Biochemist: Which surface of the target, an HxlR family transcriptional regulator from Actinomycetes, does this 82-residue minibinder cover?

The target sequence is: MTVGVPDSDRPRLGERDVFDKECPAHAILGKVTSRWGVLILAALLDGSMRYHVLRDRIGSISEKMLSQNLRTFTDYGLVERTVEPTVPPQVSYALTPIGHEAAEKLHGLLEWVSTRAEEIETFRLTNSPA

The starting binder is: SKKELEQKKKDAKGYLEFFKRDKVLEDKEIKEIKKLAKEKKAKGIAKVLLKKIEEQPESEKEMYKKNLKVLEEFLKIVFKNQ

Modelled complex:
């Protein structure tokens, strides 16, 4: 009979999924976890936002980077863009259902960072040379 | 009136920001549009935008074309009076 070795409870990721540079999941991961992507998606958990409100919520992002990321997320179906027919038009951004799922996971990561930041920083400073 | 002209200038700038933020216009087109604006060529600006609008998804083209029409009208008024 086989020797009983406990199996991991965590489901294994697919062999060519996020770890394979040629799989779409790898590219999606890169966009979703980018510096600005994490913050944009997490900010939109608070609800639909106009462009200026979102830019101001994030703070230090350039308009070029915000526009580029919002276009990518709209193309990926994670963000929905709504154009109001004002003069000039006003654009609002909201999470789609799938985008909301991703944003919730990223928010959890940000919460973990916020909770552990002081401890991690202390450890880093104690273990760094000179 | 001067107040109405200044408002049309602000609105025209707002339309250009809309196209820029939607990534219809990139830095290259913005530079060309600035040159055409100095030359008061409203139709030239509209041609640059129309070319870029034709590169957009079909479902968005009509919306962009409607906004382009309004922008061109505002530019004609602004350029004619200043």
């Amino acid at each position: 009979m086989t020797v009983g070795v406990p199996d991991s409870d965590r489901p294994r990721l697919g062999e060519r999924d996020v770890f394979d540079k040629e799989c779409p999941a790898h590219a999606i991961l890169g966009k979703v976890t980018s510096r600005w992507g994490v913050l944009i998606l997490a900010a939109l958990l608070d609800g639909s936002m106009r462009y200026h409100v979102l830019r101001d919520r994030i703070g230090s992002i350039s308009e070029k980077m915000l526009s580029q990321n919002l276009r990518t997320f709209t193309d990926y179906g994670l963000v929905e863009r709504t154009v109001e027919p004002t003069v000039p038009p006003q654009v609002s951004y909201a999470l789609t259902p799938i985008g909301h799922e991703a944003a919730e996971k990223l928010h959890g990561l940000l919460e973990w960072v916020s909770t552990r930041a002081e401890e991690i920083e202390t450890f880093r400073l104690t273990n760094s040379p000179a | 009136s001067k107040k109405e002209l200044e408002q049309k200038k602000k609105d025209a700038k707002g339309y250009l920001e809309f196209f820029k933020r939607d990534k219809v216009l990139e830095d290259k087109e913005i530079k060309e549009i600035k040159k055409l604006a100095k030359e008061k060529k409203a139709k030239g600006i509209a041609k640059v935008l129309l070319k870029k609008i034709e590169e957009q998804p079909e479902s968005e083209k009509e919306m962009y074309k409607k906004n382009l029409k309004v922008l061109e009208e505002f530019l004609k008024i602004v350029f004619k009076n200043q």

Structural biologist: It covers a largely polar patch around the target's Glu63, Ser67, Arg71 and Arg81, and a hydrophobic stretch of strand and loop bearing Val83, Val87, Pro88, Pro89 and Val91. The structures, and every verdict on whether binding rises, falls or holds, are computed rather than measured.

Biochemist: In the binder's first helix, Glu17 sits near the target's Glu63. Suppose someone swaps in E17R. Would that be an upgrade for binding?

Structural biologist: Yes, a predicted upgrade, and this mutant becomes the parent sequence. Arg17 has no lasting target contact, so the gain may come from relieving repulsion between two carboxylates. Elsewhere, binder Tyr64 gains a hydrogen bond to target Arg81, while binder Asp22 loses a backbone hydrogen bond to target Arg71.

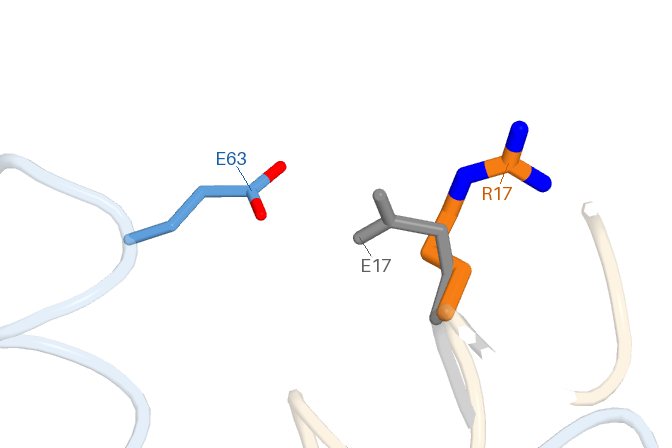
E17R near target Glu63, with the old side chain gray, the new one orange and target residues blue. These views use one predicted model apiece and draw its polar contacts as dashes; the text counts only contacts that most of the models share.

Biochemist: Binder Asp11 grazes target Val87 and Pro88, and binder Tyr15 rests against both plus Pro89. Glu60, in the binder's fourth helix, forms salt bridges with target Arg71 and Arg81. Any binding penalty from combining D11S, Y15I and E60W?

Structural biologist: Yes, a large predicted penalty. The mutant has no reliable placement on the target, so its contacts are unknown and no single mutation can take the blame.

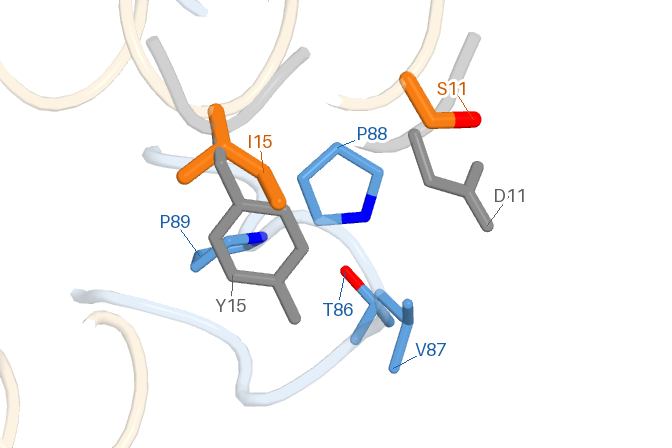
Y15I and D11S, overlaid on the parent's pose, beside target Val87, Pro88 and Pro89.

Biochemist: Binder Arg21 lies against target Tyr51, pairs with Glu63 and makes a backbone hydrogen bond to Ser67, with the target's like-charged Arg55 nearby. Does R21K, together with Y15F at the loop-facing tyrosine, weaken binding?

Structural biologist: Yes, predicted binding drops sharply, and no convincing complex emerges. Both mutations look conservative, but the lost hydroxyl, the lost guanidinium or both may matter.

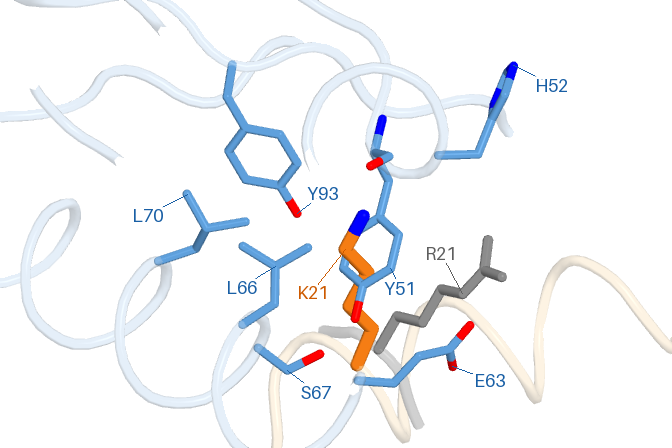
R21K, overlaid on the parent's pose, near target Tyr51, Glu63 and Ser67.

Biochemist: Tell me whether E60Y, replacing the partner of target Arg71 and Arg81, affects binding.

Structural biologist: It seems to: modelled binding weakens greatly, leaving the binder's position uncertain. A neutral ring probably cannot stand in for a carboxylate facing two arginines.

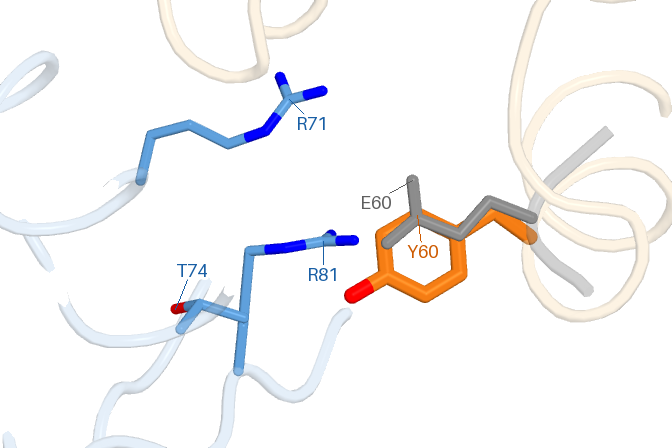
E60Y beside target Arg71, Thr74 and Arg81.

Biochemist: Tyr64, also in the binder's fourth helix, hydrogen-bonds to target Arg81. Would Y64L be an upgrade?

Structural biologist: No, a major predicted downgrade, with no trustworthy binding arrangement. Leucine lacks both the hydroxyl and the reach of tyrosine, which plausibly costs that bond.

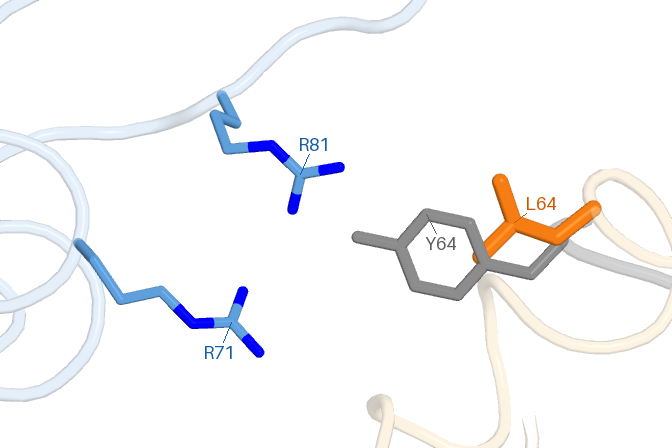
Y64L, overlaid on the parent's pose, near target Arg71 and Arg81.

Biochemist: Back to binder Tyr15, against the target's Val87, Pro88 and Pro89. Any penalty from Y15W?

Structural biologist: Yes, a heavy one is predicted, and the binder cannot be placed with confidence. Aromatic rings often stack well on prolines, but the larger indole may not fit this loop.

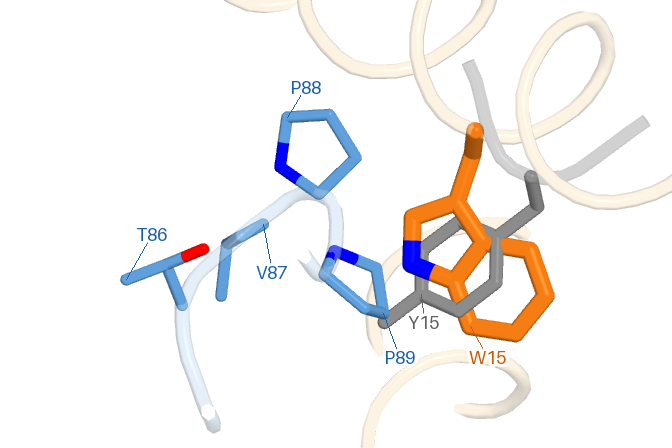
Y15W beside target Val87, Pro88 and Pro89.

Biochemist: Binder Asp11 only brushes target Val87 and Pro88. Does D11G weaken binding?

Structural biologist: Yes, severely in the prediction, which gives no dependable complex. Such faint contacts don't explain that, though glycine's flexibility might destabilize the first helix.

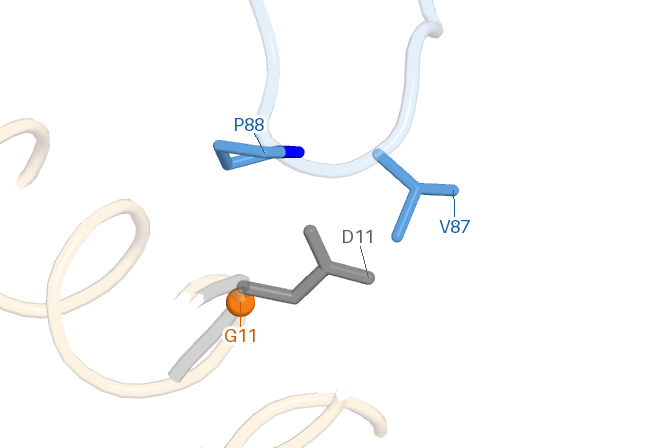
D11G near target Val87 and Pro88.

Biochemist: Binder Arg21 pairs with target Glu63, and binder Glu60 with target Arg71 and Arg81. Tell me whether R21Q plus E60R affects binding.

Structural biologist: It seems to: computed binding is far weaker, with no clear docking position. The mutations remove both sets of salt bridges and put a positive charge near two arginines. Either could contribute.

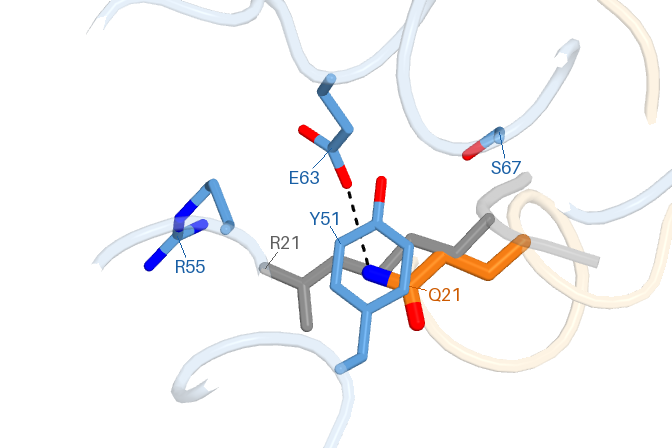
R21Q among target Tyr51, Arg55, Glu63 and Ser67.

Biochemist: In the binder's fourth helix, Asn67 touches target Pro89, while Lys76 has no regular partner on the target. Suppose someone swaps in N67F and K76E. An upgrade?

Structural biologist: Yes, a predicted upgrade, and both join E17R in the parent sequence. Phe67 spreads across target Val83, Pro85 and Pro89, whereas Glu76 makes no lasting contact. Binder Asp11 also settles against target Val87, and binder Asp22 regains its backbone bond to target Arg71. Covering more hydrophobic surface is the likely benefit, although the two mutations aren't separated.

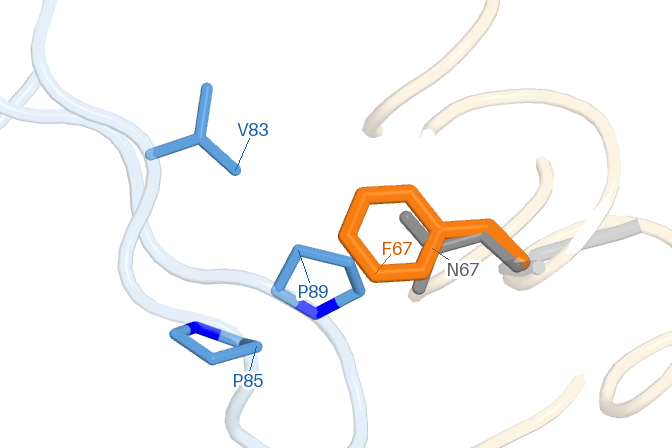
N67F beside target Val83, Pro85 and Pro89.

Biochemist: Binder Arg21 still contacts target Tyr51, Glu63 and Ser67, close to Arg55. Any penalty from R21H?

Structural biologist: None predicted, and no bonus either, so the parent sequence keeps arginine. His21 retains the Tyr51 and Ser67 contacts and nestles against Glu63 with a hydrogen bond. Less repulsion from Arg55 may offset the lost salt bridge.

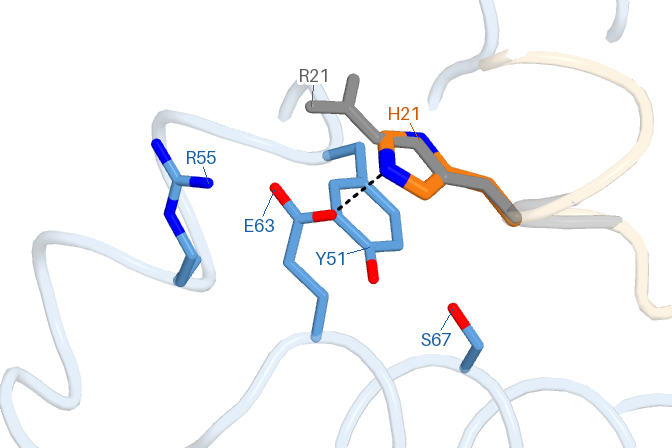
R21H among target Tyr51, Arg55, Glu63 and Ser67.

Biochemist: In this parent sequence, Glu60 pairs only with target Arg81. Does E60Y weaken binding here?

Structural biologist: Yes, the predicted loss is again large. Tyr60 hardly reaches Arg81. Binder Asp22 also loses its packing against that arginine, binder Tyr64 its hydrogen bond to it, and binder Phe67 its contact with target Pro85. The salt bridge may hold its neighbours in place.

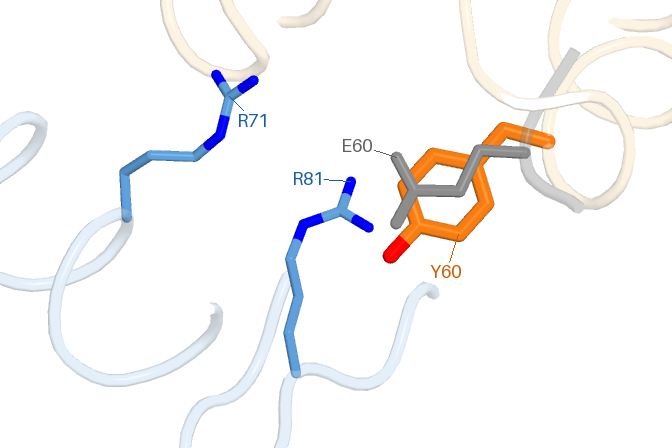
E60Y near target Arg71 and Arg81.

Biochemist: Binder Lys23 lies against target Ser67 and Arg71, binder Arg21 keeps its contacts around target Glu63, and binder Arg17 has no stable partner. Tell me whether R17E, R21H and K23V together affect binding.

Structural biologist: They seem to: predicted binding improves, and all three enter the parent sequence. Glu17 is back near Glu63, His21 touches target Tyr51 and hydrogen-bonds to Glu63, and Val23 only skims Arg71. The gain may lie with their neighbours: binder Lys20 now forms a salt bridge with Glu63, and binder Val24 meets Ser67 and Arg71. No one mutation can be credited.

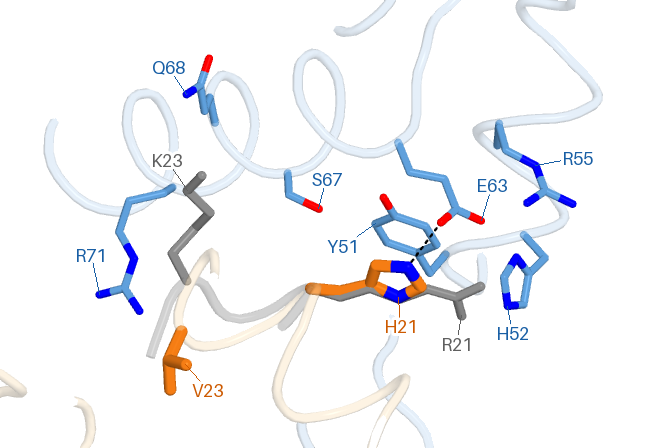
R21H and K23V near target Tyr51, Glu63, Ser67 and Arg71.

Biochemist: Binder Phe18 sits on target Val83, Pro89 and Val91, and Lys20 has that new salt bridge. Would F18H with K20R be an upgrade?

Structural biologist: No, a steep predicted downgrade, without a credible bound position. Arginine preserves the charge, so I suspect polar histidine on a hydrophobic patch, but K20R cannot be cleared.

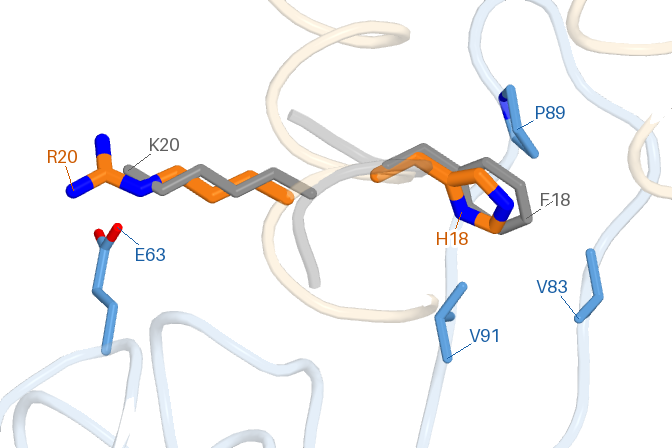
F18H and K20R with target Glu63, Val83, Pro89 and Val91.

Biochemist: Binder Glu60 remains paired with target Arg81. Any penalty from E60Q?

Structural biologist: Yes, a large computed penalty. Gln60 makes only glancing contact with Arg81, and binder Asp22 stops packing against it. Glutamine is nearly the same shape as glutamate, which points to the charge as what matters.

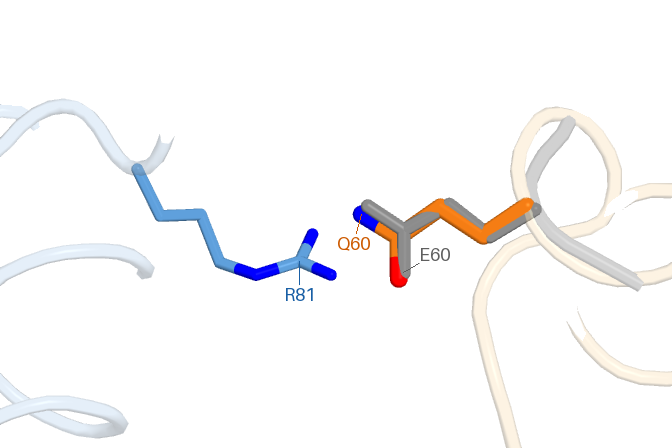
E60Q beside target Arg81.

Biochemist: Does E60S, at that same salt bridge, weaken binding?

Structural biologist: Yes, modelled binding is much weaker. Ser60 keeps no consistent target contact, and binder Phe67 loses target Pro85. Serine is short and uncharged, so it presumably offers Arg81 little.

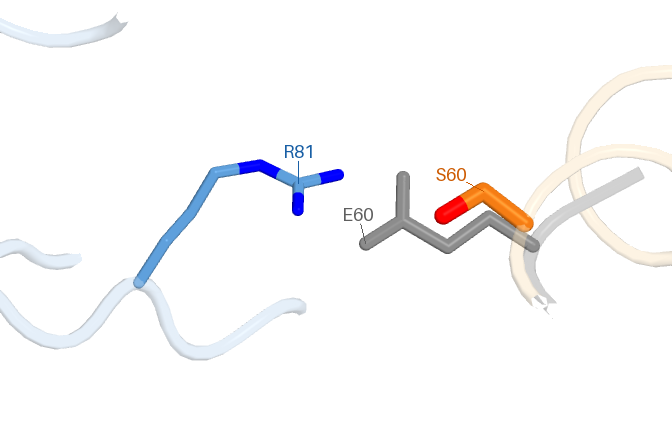
E60S beside target Arg81.

Biochemist: Val24, in a binder loop, rests against target Ser67, Gln68 and Arg71. Tell me whether V24I affects binding.

Structural biologist: It seems to: predicted binding improves, and the mutation is kept. Ile24 touches the same three residues, and its extra carbon may fill the space against that helix better. Binder His21 gains a backbone hydrogen bond to Ser67, while binder Asp22 loses its packing against target Arg81.

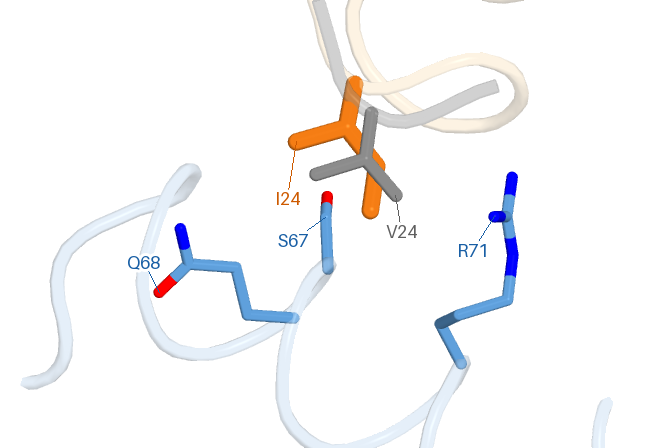
V24I beside target Ser67, Gln68 and Arg71.

Biochemist: Which design comes out best overall?

Structural biologist: That one, predicted to bind far better than the start. It carries R21H, K23V, V24I, N67F and K76E, with position 17 back at glutamate.

Its sequence is: SKKELEQKKKDAKGYLEFFKHDVILEDKEIKEIKKLAKEKKAKGIAKVLLKKIEEQPESEKEMYKKFLKVLEEFLEIVFKNQ

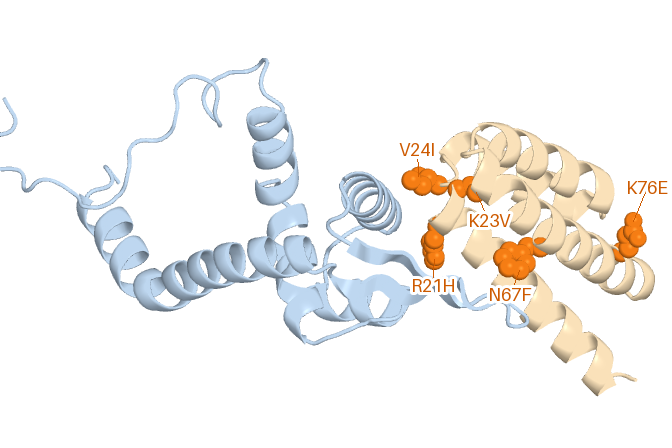
The final complex, with the target pale blue, the binder pale orange and side chains that differ from the start as orange spheres.

Biochemist: So what does this target want from a binder?

Structural biologist: Most clearly, the predictions favor glutamate at binder position 60, facing target Arg81 alongside binder Asp22 and Tyr64. Over the target's valines and prolines they favor aromatic binder residues: Tyr15 and, on evidence from paired mutations, Phe18 and Phe67. Against the helix bearing target Ser67 and Arg71, they prefer isoleucine to valine at binder position 24. Near target Glu63, binder position 21 accepts arginine or histidine, and binder Lys20 can supply a salt bridge.

They argue against neutral replacements for the binder's Glu60, tryptophan at 15, leucine at 64 and glycine at 11, even though that last position makes little contact with the target.